Client: A phenylalanine sits on a loop of my target, a THAP4-like heme-binding beta-barrel domain-containing protein from Apocrita. What does the surface around it want from a 79-residue minibinder?

Target: MNRLGMHDALKQIASLEGKWSTDKNNYGLGTFPTIKPFTYCEEITFTSIGQPMFNYVAQSWDSVSKKPLHREVGFMKVIPGTNKVSLLLAHNFGLTTIEEGTITDNIINLKSTGITRPCEGIKLSNVIETCRKFEINGNSLKHIFYMATSTVPELTEHLCITYTKIAKESDE

Starting binder: MRLLSPEDRVLYRANRKLQKLRGMYESAKENDAAEAARLLAEIRREFSPELLAENEAMVARNKPELSQEDRFFVGDLAQ

In silico complex, binder last:
Amino acid sequence: MNRLGMHDALKQIASLEGKWSTDKNNYGLGTFPTIKPFTYCEEITFTSIGQPMFNYVAQSWDSVSKKPLHREVGFMKVIPGTNKVSLLLAHNFGLTTIEEGTITDNIINLKSTGITRPCEGIKLSNVIETCRKFEINGNSLKHIFYMATSTVPELTEHLCITYTKIAKESDE
Amino acid sequence: MRLLSPEDRVLYRANRKLQKLRGMYESAKENDAAEAARLLAEIRREFSPELLAENEAMVARNKPELSQEDRFFVGDLAQ
Repeated sequence: MNRLGMHDALKQIASLEGKWSTDKNNYGLGTFPTIKPFTYCEEITFTSIGQPMFNYVAQSWDSVSKKPLHREVGFMKVIPGTNKVSLLLAHNFGLTTIEEGTITDNIINLKSTGITRPCEGIKLSNVIETCRKFEINGNSLKHIFYMATSTVPELTEHLCITYTKIAKESDE
Repeated sequence: MRLLSPEDRVLYRANRKLQKLRGMYESAKENDAAEAARLLAEIRREFSPELLAENEAMVARNKPELSQEDRFFVGDLAQ
């Protein structure tokens, strides 16, 4: 295995490798009940490193001001010889999560199995469960995120975004 | 954090759907007139003026709890 070769475990989701972005037809929508409506852009990058994992970075920003909003970074790992996947993330709003699930064809389903946050001096809504799906169709990636909290304990869709794969120049 | 009543949780889920449909409409209205018309019809069919008012009232009476949750995903874009 070398830098030019993607680890065999990733071959079932090899098309994820690269950068994915919203565009003018696929802006993210701030649908939060108590916040003024806004639109945002988001990019997700999956980078192969020769191990059975992608580096994972997602970043969003206000579409007008370009002010950064949410960022999550970590690893999407696959257990070699299986369809089992995990997503280990740190979020810039002070949450860390472990999500686990499976890959079936072009669909990745993940459910939270660990959620940790700082306890010092912060009164935040108690997130109790998350679930997400990535669906890959050629140069299109659909991402649906569900959340449950102690306030509203039913898993409820919070984000549904479609990204387009960004072409990358080979001489970078 | 206070659990919302069963009725308010139903309204919360309706609110999330409404906001999604409105966002889809805004995205379509300048580029796809047929889809924009379809989305407006769907909004009208599913959300009466009375349901819209109930949604607004639900958000207002639960603002402390909902505002805290909303900040979870968007940081300091608070009320």

Consultant: The complexes are models, so structures and binding outcomes alike are computed, not measured. At the start, the binder's helix 3 covers that residue, target Phe32, and its nonpolar neighbours, while helix 1 forms salt bridges with target Glu154 and Glu157.

Client: Does binding survive the binder mutations Val59→Ser and Glu69→His intact?

Consultant: No, it is predicted to weaken sharply. On helix 3, Val59 rests against target Pro33, and Glu69 hydrogen-bonds to target Ser125, Thr149 and Thr151. The mutant has no reliable pose. Histidine may suit those hydroxyls less than a carboxylate does, but either mutation could be responsible.

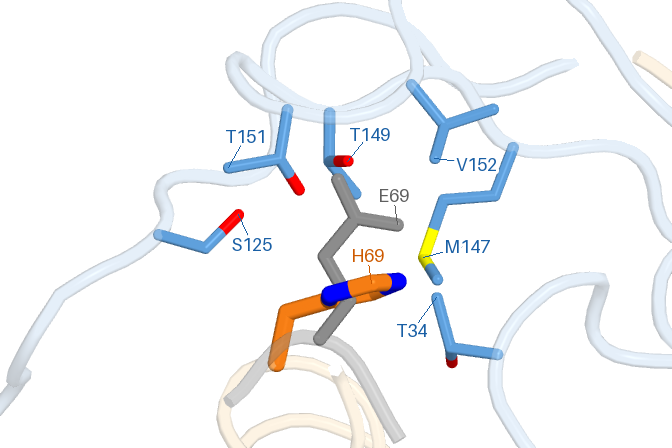
Glu69→His near target Ser125, Thr149 and Thr151, with the old side chain gray, the new one orange and target residues blue. Dashes in these pictures mark polar contacts in a single prediction; only those that persist from model to model count as bonds in the text.

Client: How do Met1→Gly and Asp70→Ala alter recognition of the target?

Consultant: Predicted recognition worsens greatly. Met1 touches target Ser125, while Asp70 lies against target Phe32 and Ile35 and hydrogen-bonds to Thr34. Both side chains are cut back, and the mutant cannot be placed confidently, so their separate effects are unknown.

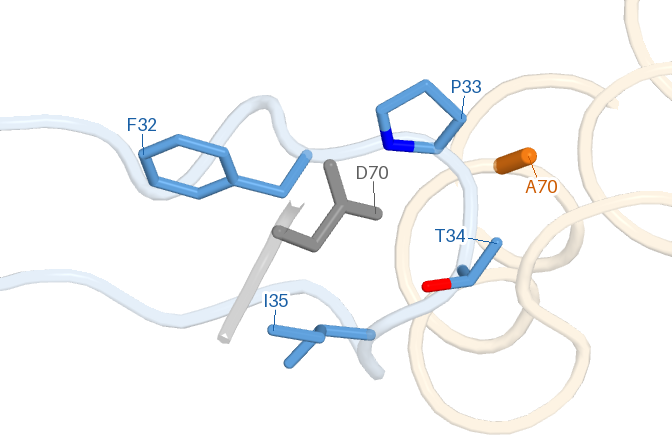
Asp70→Ala, overlaid on the earlier pose, beside target Phe32, Thr34 and Ile35.

Client: Tell me whether the mutant with Met1→Ser and Lys63→Leu gains or loses affinity.

Consultant: It gains predicted affinity and becomes the best design so far, the base and comparison for what follows. Ser1 hydrogen-bonds to target Asn126, replacing methionine's contact with Ser125. On helix 3, Leu63 settles against target Thr34, which lysine only grazes. Leucine plausibly suits threonine's methyl group, though either mutation may supply the gain.

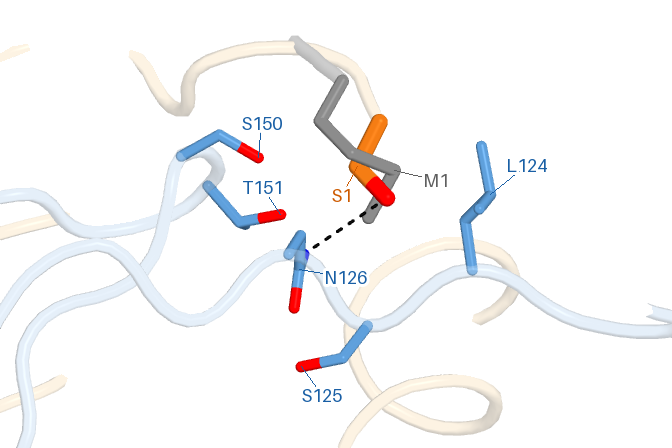
Met1→Ser near target Ser125 and Asn126.

Client: Is binding better after Asn15→Val and Glu69→Thr, or not?

Consultant: It is predicted to be far worse. Asn15 on helix 1 meets target Pro33, and Glu69 now hydrogen-bonds to target Asn126, Thr149 and Thr151. No dependable pose emerges for the mutant. Threonine may be too short for that network, although losing Asn15 could also matter.

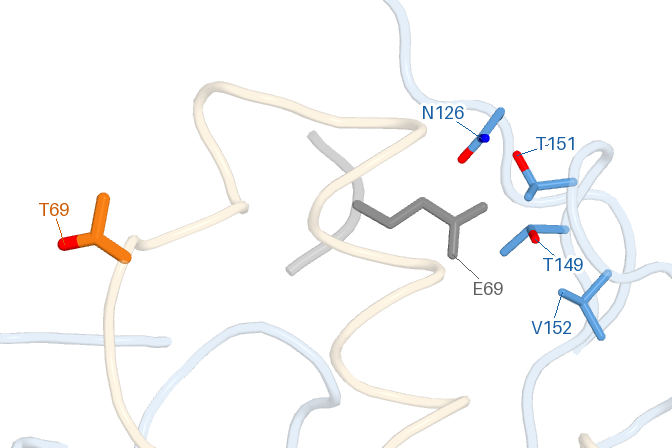
Glu69→Thr, overlaid on the earlier pose, with target Asn126, Thr149 and Thr151.

Client: Are Gly75→Ile and Gln79→Tyr expected to enhance or reduce affinity?

Consultant: They are expected to reduce it greatly. Both positions lie in the binder's tail without lasting target contacts, and the mutant's placement is uncertain, so contacts don't explain the loss.

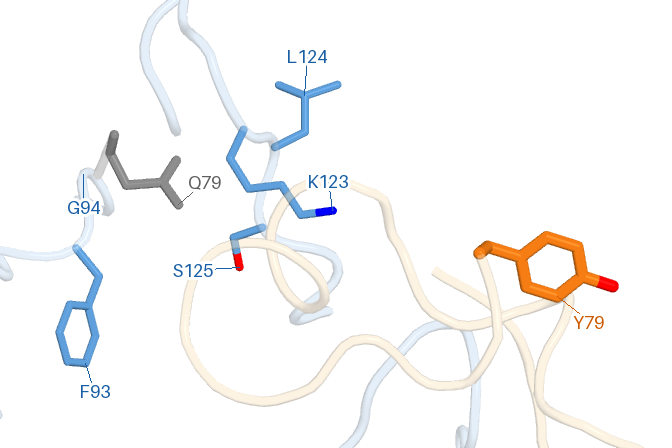
Gln79→Tyr, overlaid on the earlier pose, with target Phe93, Lys123 and Leu124.

Client: Does binding come through Glu65→Val and Leu66→Ile intact?

Consultant: No, modelled binding is much weaker, with no trustworthy pose. Both original residues only brush target Thr151, and Leu66 also skims target Pro33 and Thr34. Valine and isoleucine branch close to the backbone, so side by side they might destabilise helix 3.

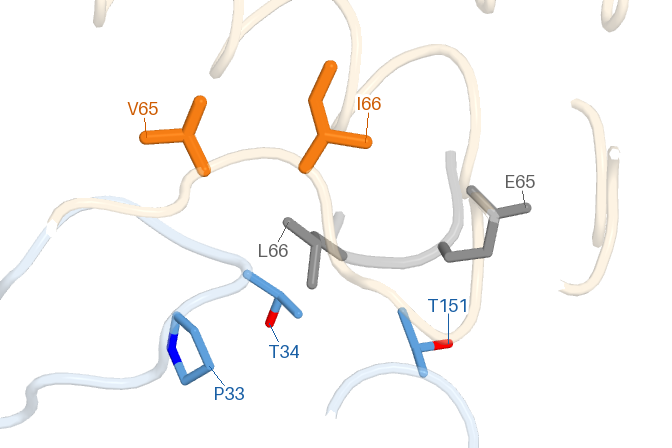
Glu65→Val and Leu66→Ile near target Pro33, Thr34 and Thr151.

Client: What do Leu4→His and Tyr12→His do to recognition?

Consultant: It worsens severely in the prediction. Leu4, in the binder's opening loop, lies against target Thr151 and shares a backbone hydrogen bond with it. Tyr12 on helix 1 covers target Pro33, Val152 and Thr156. Histidines may offer too little nonpolar surface, but the mutant gives no clear pose to check.

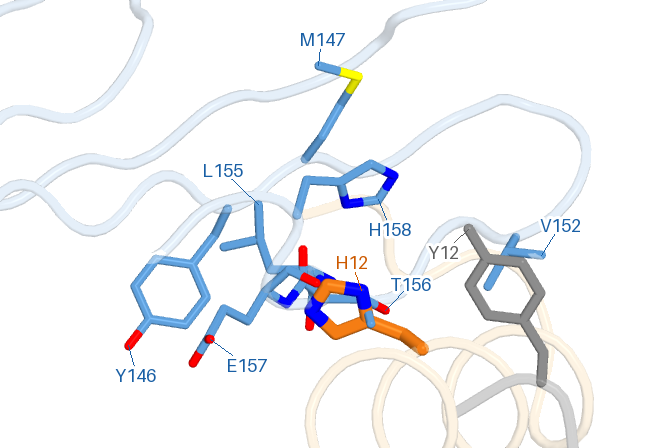
Tyr12→His, overlaid on the earlier pose, near target Val152, Thr156 and His158.

Client: Does the mutant with Ser1→Asn and Leu3→Tyr gain or lose affinity?

Consultant: It loses predicted affinity. Tyr3 keeps leucine's contact with target Pro153, but Asn1 drops the hydrogen bond to target Asn126. Binder Glu69 also lets go of target Thr151. Those losses may outweigh new packing elsewhere, such as binder Leu77 against target Phe38.

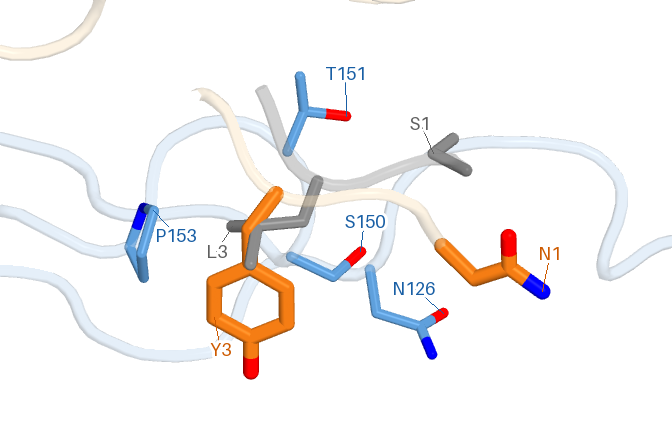
Ser1→Asn and Leu3→Tyr with target Asn126 and Pro153.

Client: Is binding better after Arg2→Met and Arg16→Lys?

Consultant: No, computed binding is far worse, and the pose is unresolved. Arg2 hardly reaches target Thr151, but Arg16 on helix 1 lies along target Thr156 and His158, hydrogen-bonding to His158 and the backbones of Thr31 and Glu157. Lysine keeps the charge yet may be unable to bridge those partners. Its effect isn't isolated, though.

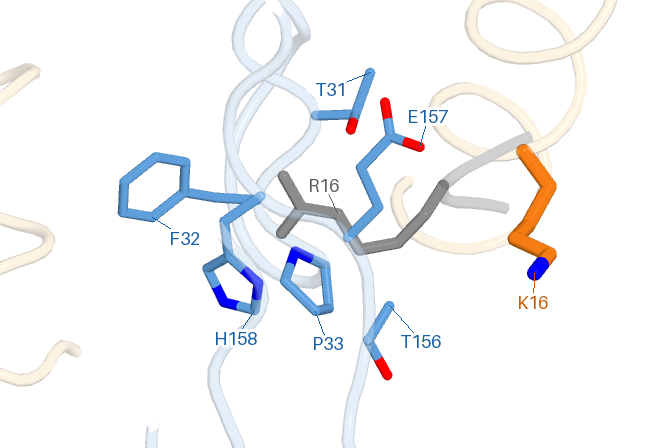
Arg16→Lys among target Thr31, Thr156, Glu157 and His158.

Client: Should I expect Tyr12→Asn with Leu66→His to enhance affinity or reduce it?

Consultant: Expect a reduction, along with a different pose. Tyrosine's packing against target Pro33, Val152 and Thr156 gives way to Asn12 touching target Thr31 and hydrogen-bonding to the Phe32 backbone. His66 merely grazes the target's Lys66. The large ring may help hold the original arrangement.

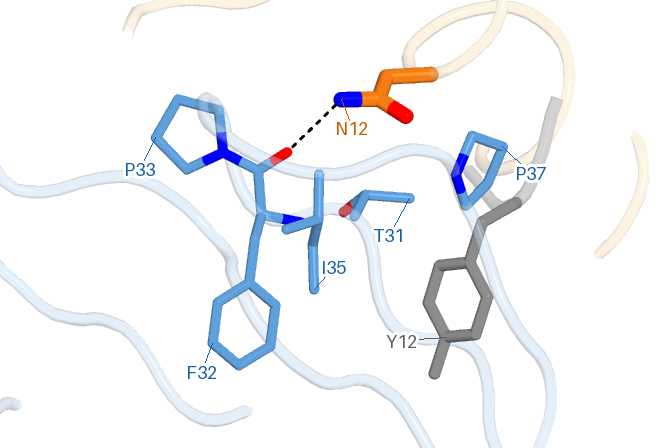
Tyr12→Asn near target Thr31, Phe32 and Pro33, with the old binder overlaid on the new pose.

Client: Does binding survive Ser27→His intact?

Consultant: Yes, and it is predicted to improve. Ser27 on helix 1 scarcely meets target Leu29, whereas histidine rests against target Tyr27 and Thr39. Its ring probably extends the interface enough to offset some hydrogen bonds lost elsewhere. This lone mutation earns the credit and joins the best design so far.

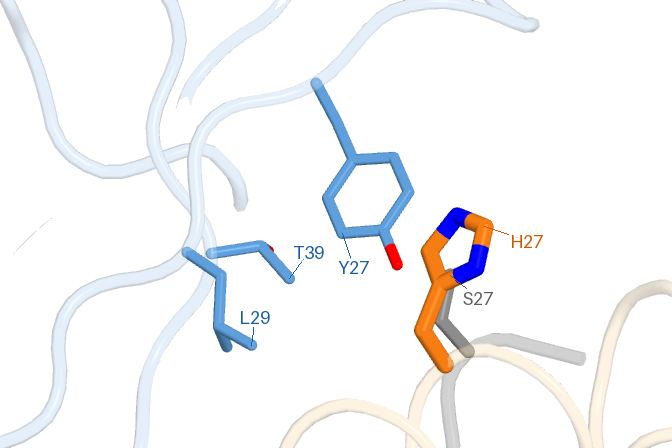
Ser27→His beside target Tyr27, Leu29 and Thr39.

Client: How do Arg16→Leu and Gly75→Tyr alter recognition?

Consultant: Predicted recognition is about unchanged, so neither is kept. Leu16 gives up arginine's hydrogen bonds but retains packing against target Thr31, Thr156 and His158 and adds Phe32. Tyr75 finds no stable partner, where glycine skims target Phe93. Nonpolar contact at position 16 seems able to replace polar bonds.

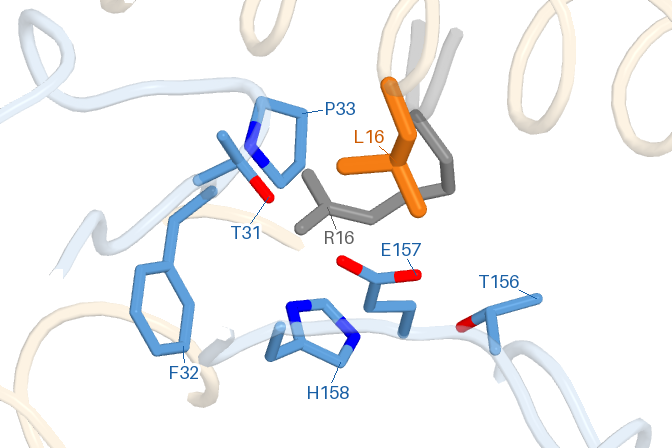
Arg16→Leu among target Thr31, Phe32, Thr156 and His158.

Client: Tell me whether affinity rises or falls with Arg16→Met and Asp70→Ala.

Consultant: Predicted affinity rises, and both enter the best design so far. Met16 trades arginine's hydrogen bonds for wider packing across target Thr31, Phe32, Pro33, Thr156 and His158, perhaps because its flexible chain moulds to that surface. Binder Tyr12 gains a hydrogen bond to target His158. Ala70 keeps aspartate's contact with target Phe32. Here Asp70 already lacks its starting bonds to target Thr34, which may be why alanine fares differently than alongside Met1→Gly. Neither mutation can take sole credit.

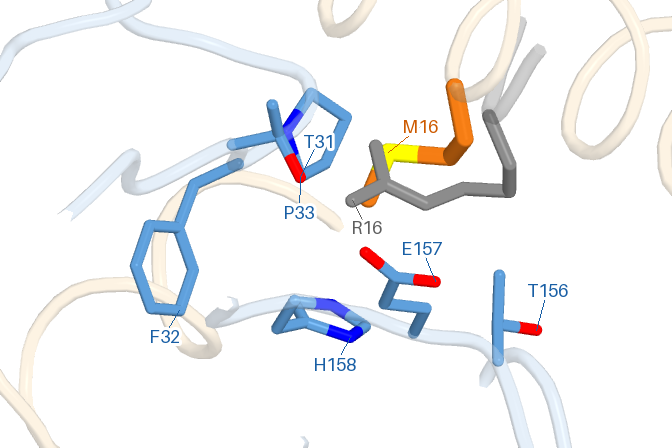
Arg16→Met among target Thr31, Phe32, Pro33, Thr156 and His158.

Client: Is binding better after Val59→Leu, or not?

Consultant: It is predicted to be much worse. Val59 only lightly touches target Pro33 and Thr34, yet with leucine those contacts fade and the pose shifts. Binder Arg9 loses its salt bridge to target Glu154, and binder Met16 leaves target Phe32. The larger side chain may disturb how the helices sit.

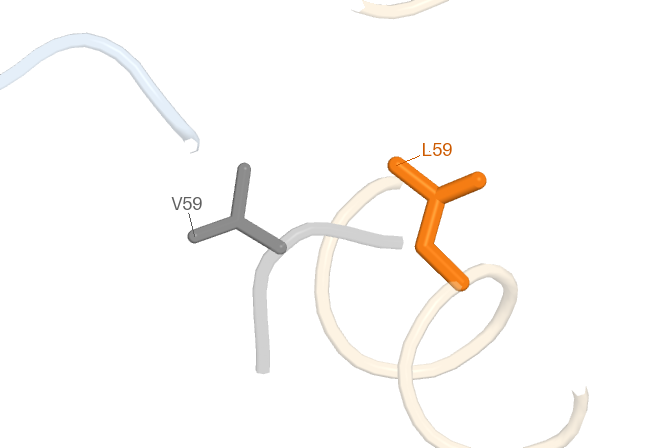
Val59→Leu, with the old binder overlaid on the new pose and no target residue near enough to draw.

Client: Is Leu3→Lys expected to be affinity-enhancing or affinity-reducing?

Consultant: It is expected to be neither, and isn't kept. Lysine gives up leucine's packing against target Pro153 and just brushes Ser150 and Thr151. Binder Arg9 picks up contact with that proline, which may compensate.

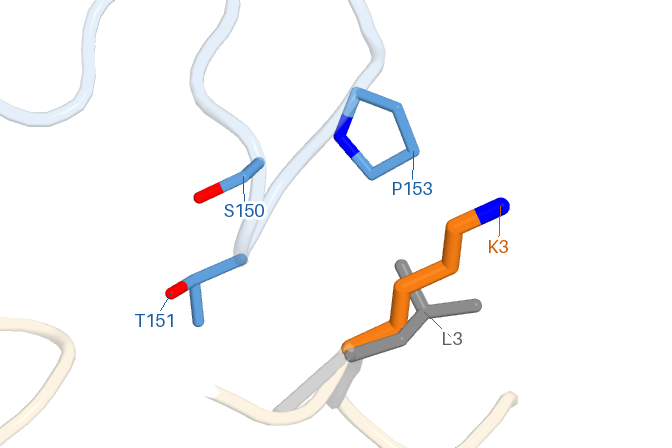
Leu3→Lys near target Ser150, Thr151 and Pro153.

Client: Which design is best overall?

Consultant: The one carrying Met1→Ser, Arg16→Met, Ser27→His, Lys63→Leu and Asp70→Ala. It is predicted to bind far better than the start, with a confidently modelled interface.

Its sequence: SRLLSPEDRVLYRANMKLQKLRGMYEHAKENDAAEAARLLAEIRREFSPELLAENEAMVARNLPELSQEARFFVGDLAQ

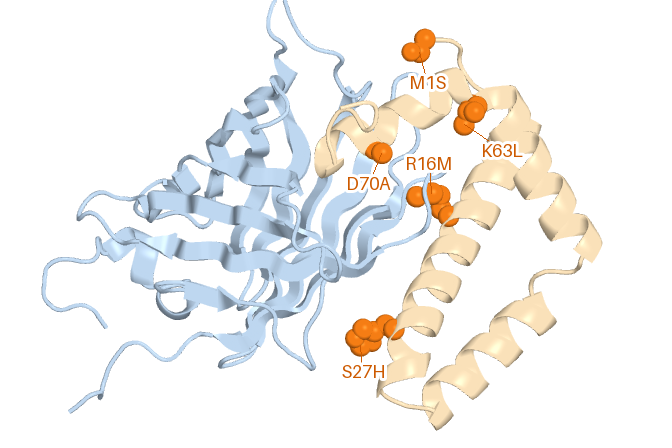
The whole final complex, with the target pale blue, the binder pale orange and side chains that differ from the start as orange spheres.

Client: So what does this target want from a binder?

Consultant: The predictions favor nonpolar cover around target Phe32 and Pro33. On the binder's helix 1, that means a flexible methionine at 16 and a large aromatic tyrosine at 12. A histidine ring at 27 extends contact to target Tyr27 and Thr39, while positive charges at binder positions 9 and 20 pair with target Glu154 and Glu157. Binder Leu4 holds target Thr151 through packing and a backbone bond.

On helix 3, they favor valine at 59, leucine at 63 against target Thr34, and glutamate at 69 for hydrogen bonding, with alanine sufficient at 70 in this setting. Binder Phe72, Phe73 and Val74 cover a largely hydrophobic patch including target Phe38, Leu69, Leu95 and Met147, though no mutant tests them.

The clearest thing to avoid is leucine at 59. With less certainty, because the mutations come in pairs, the predictions also disfavor histidine or threonine at 69, smaller polar residues at 12, lysine at 16, beta-branched residues at 65 and 66, and isoleucine at 75 with tyrosine at 79.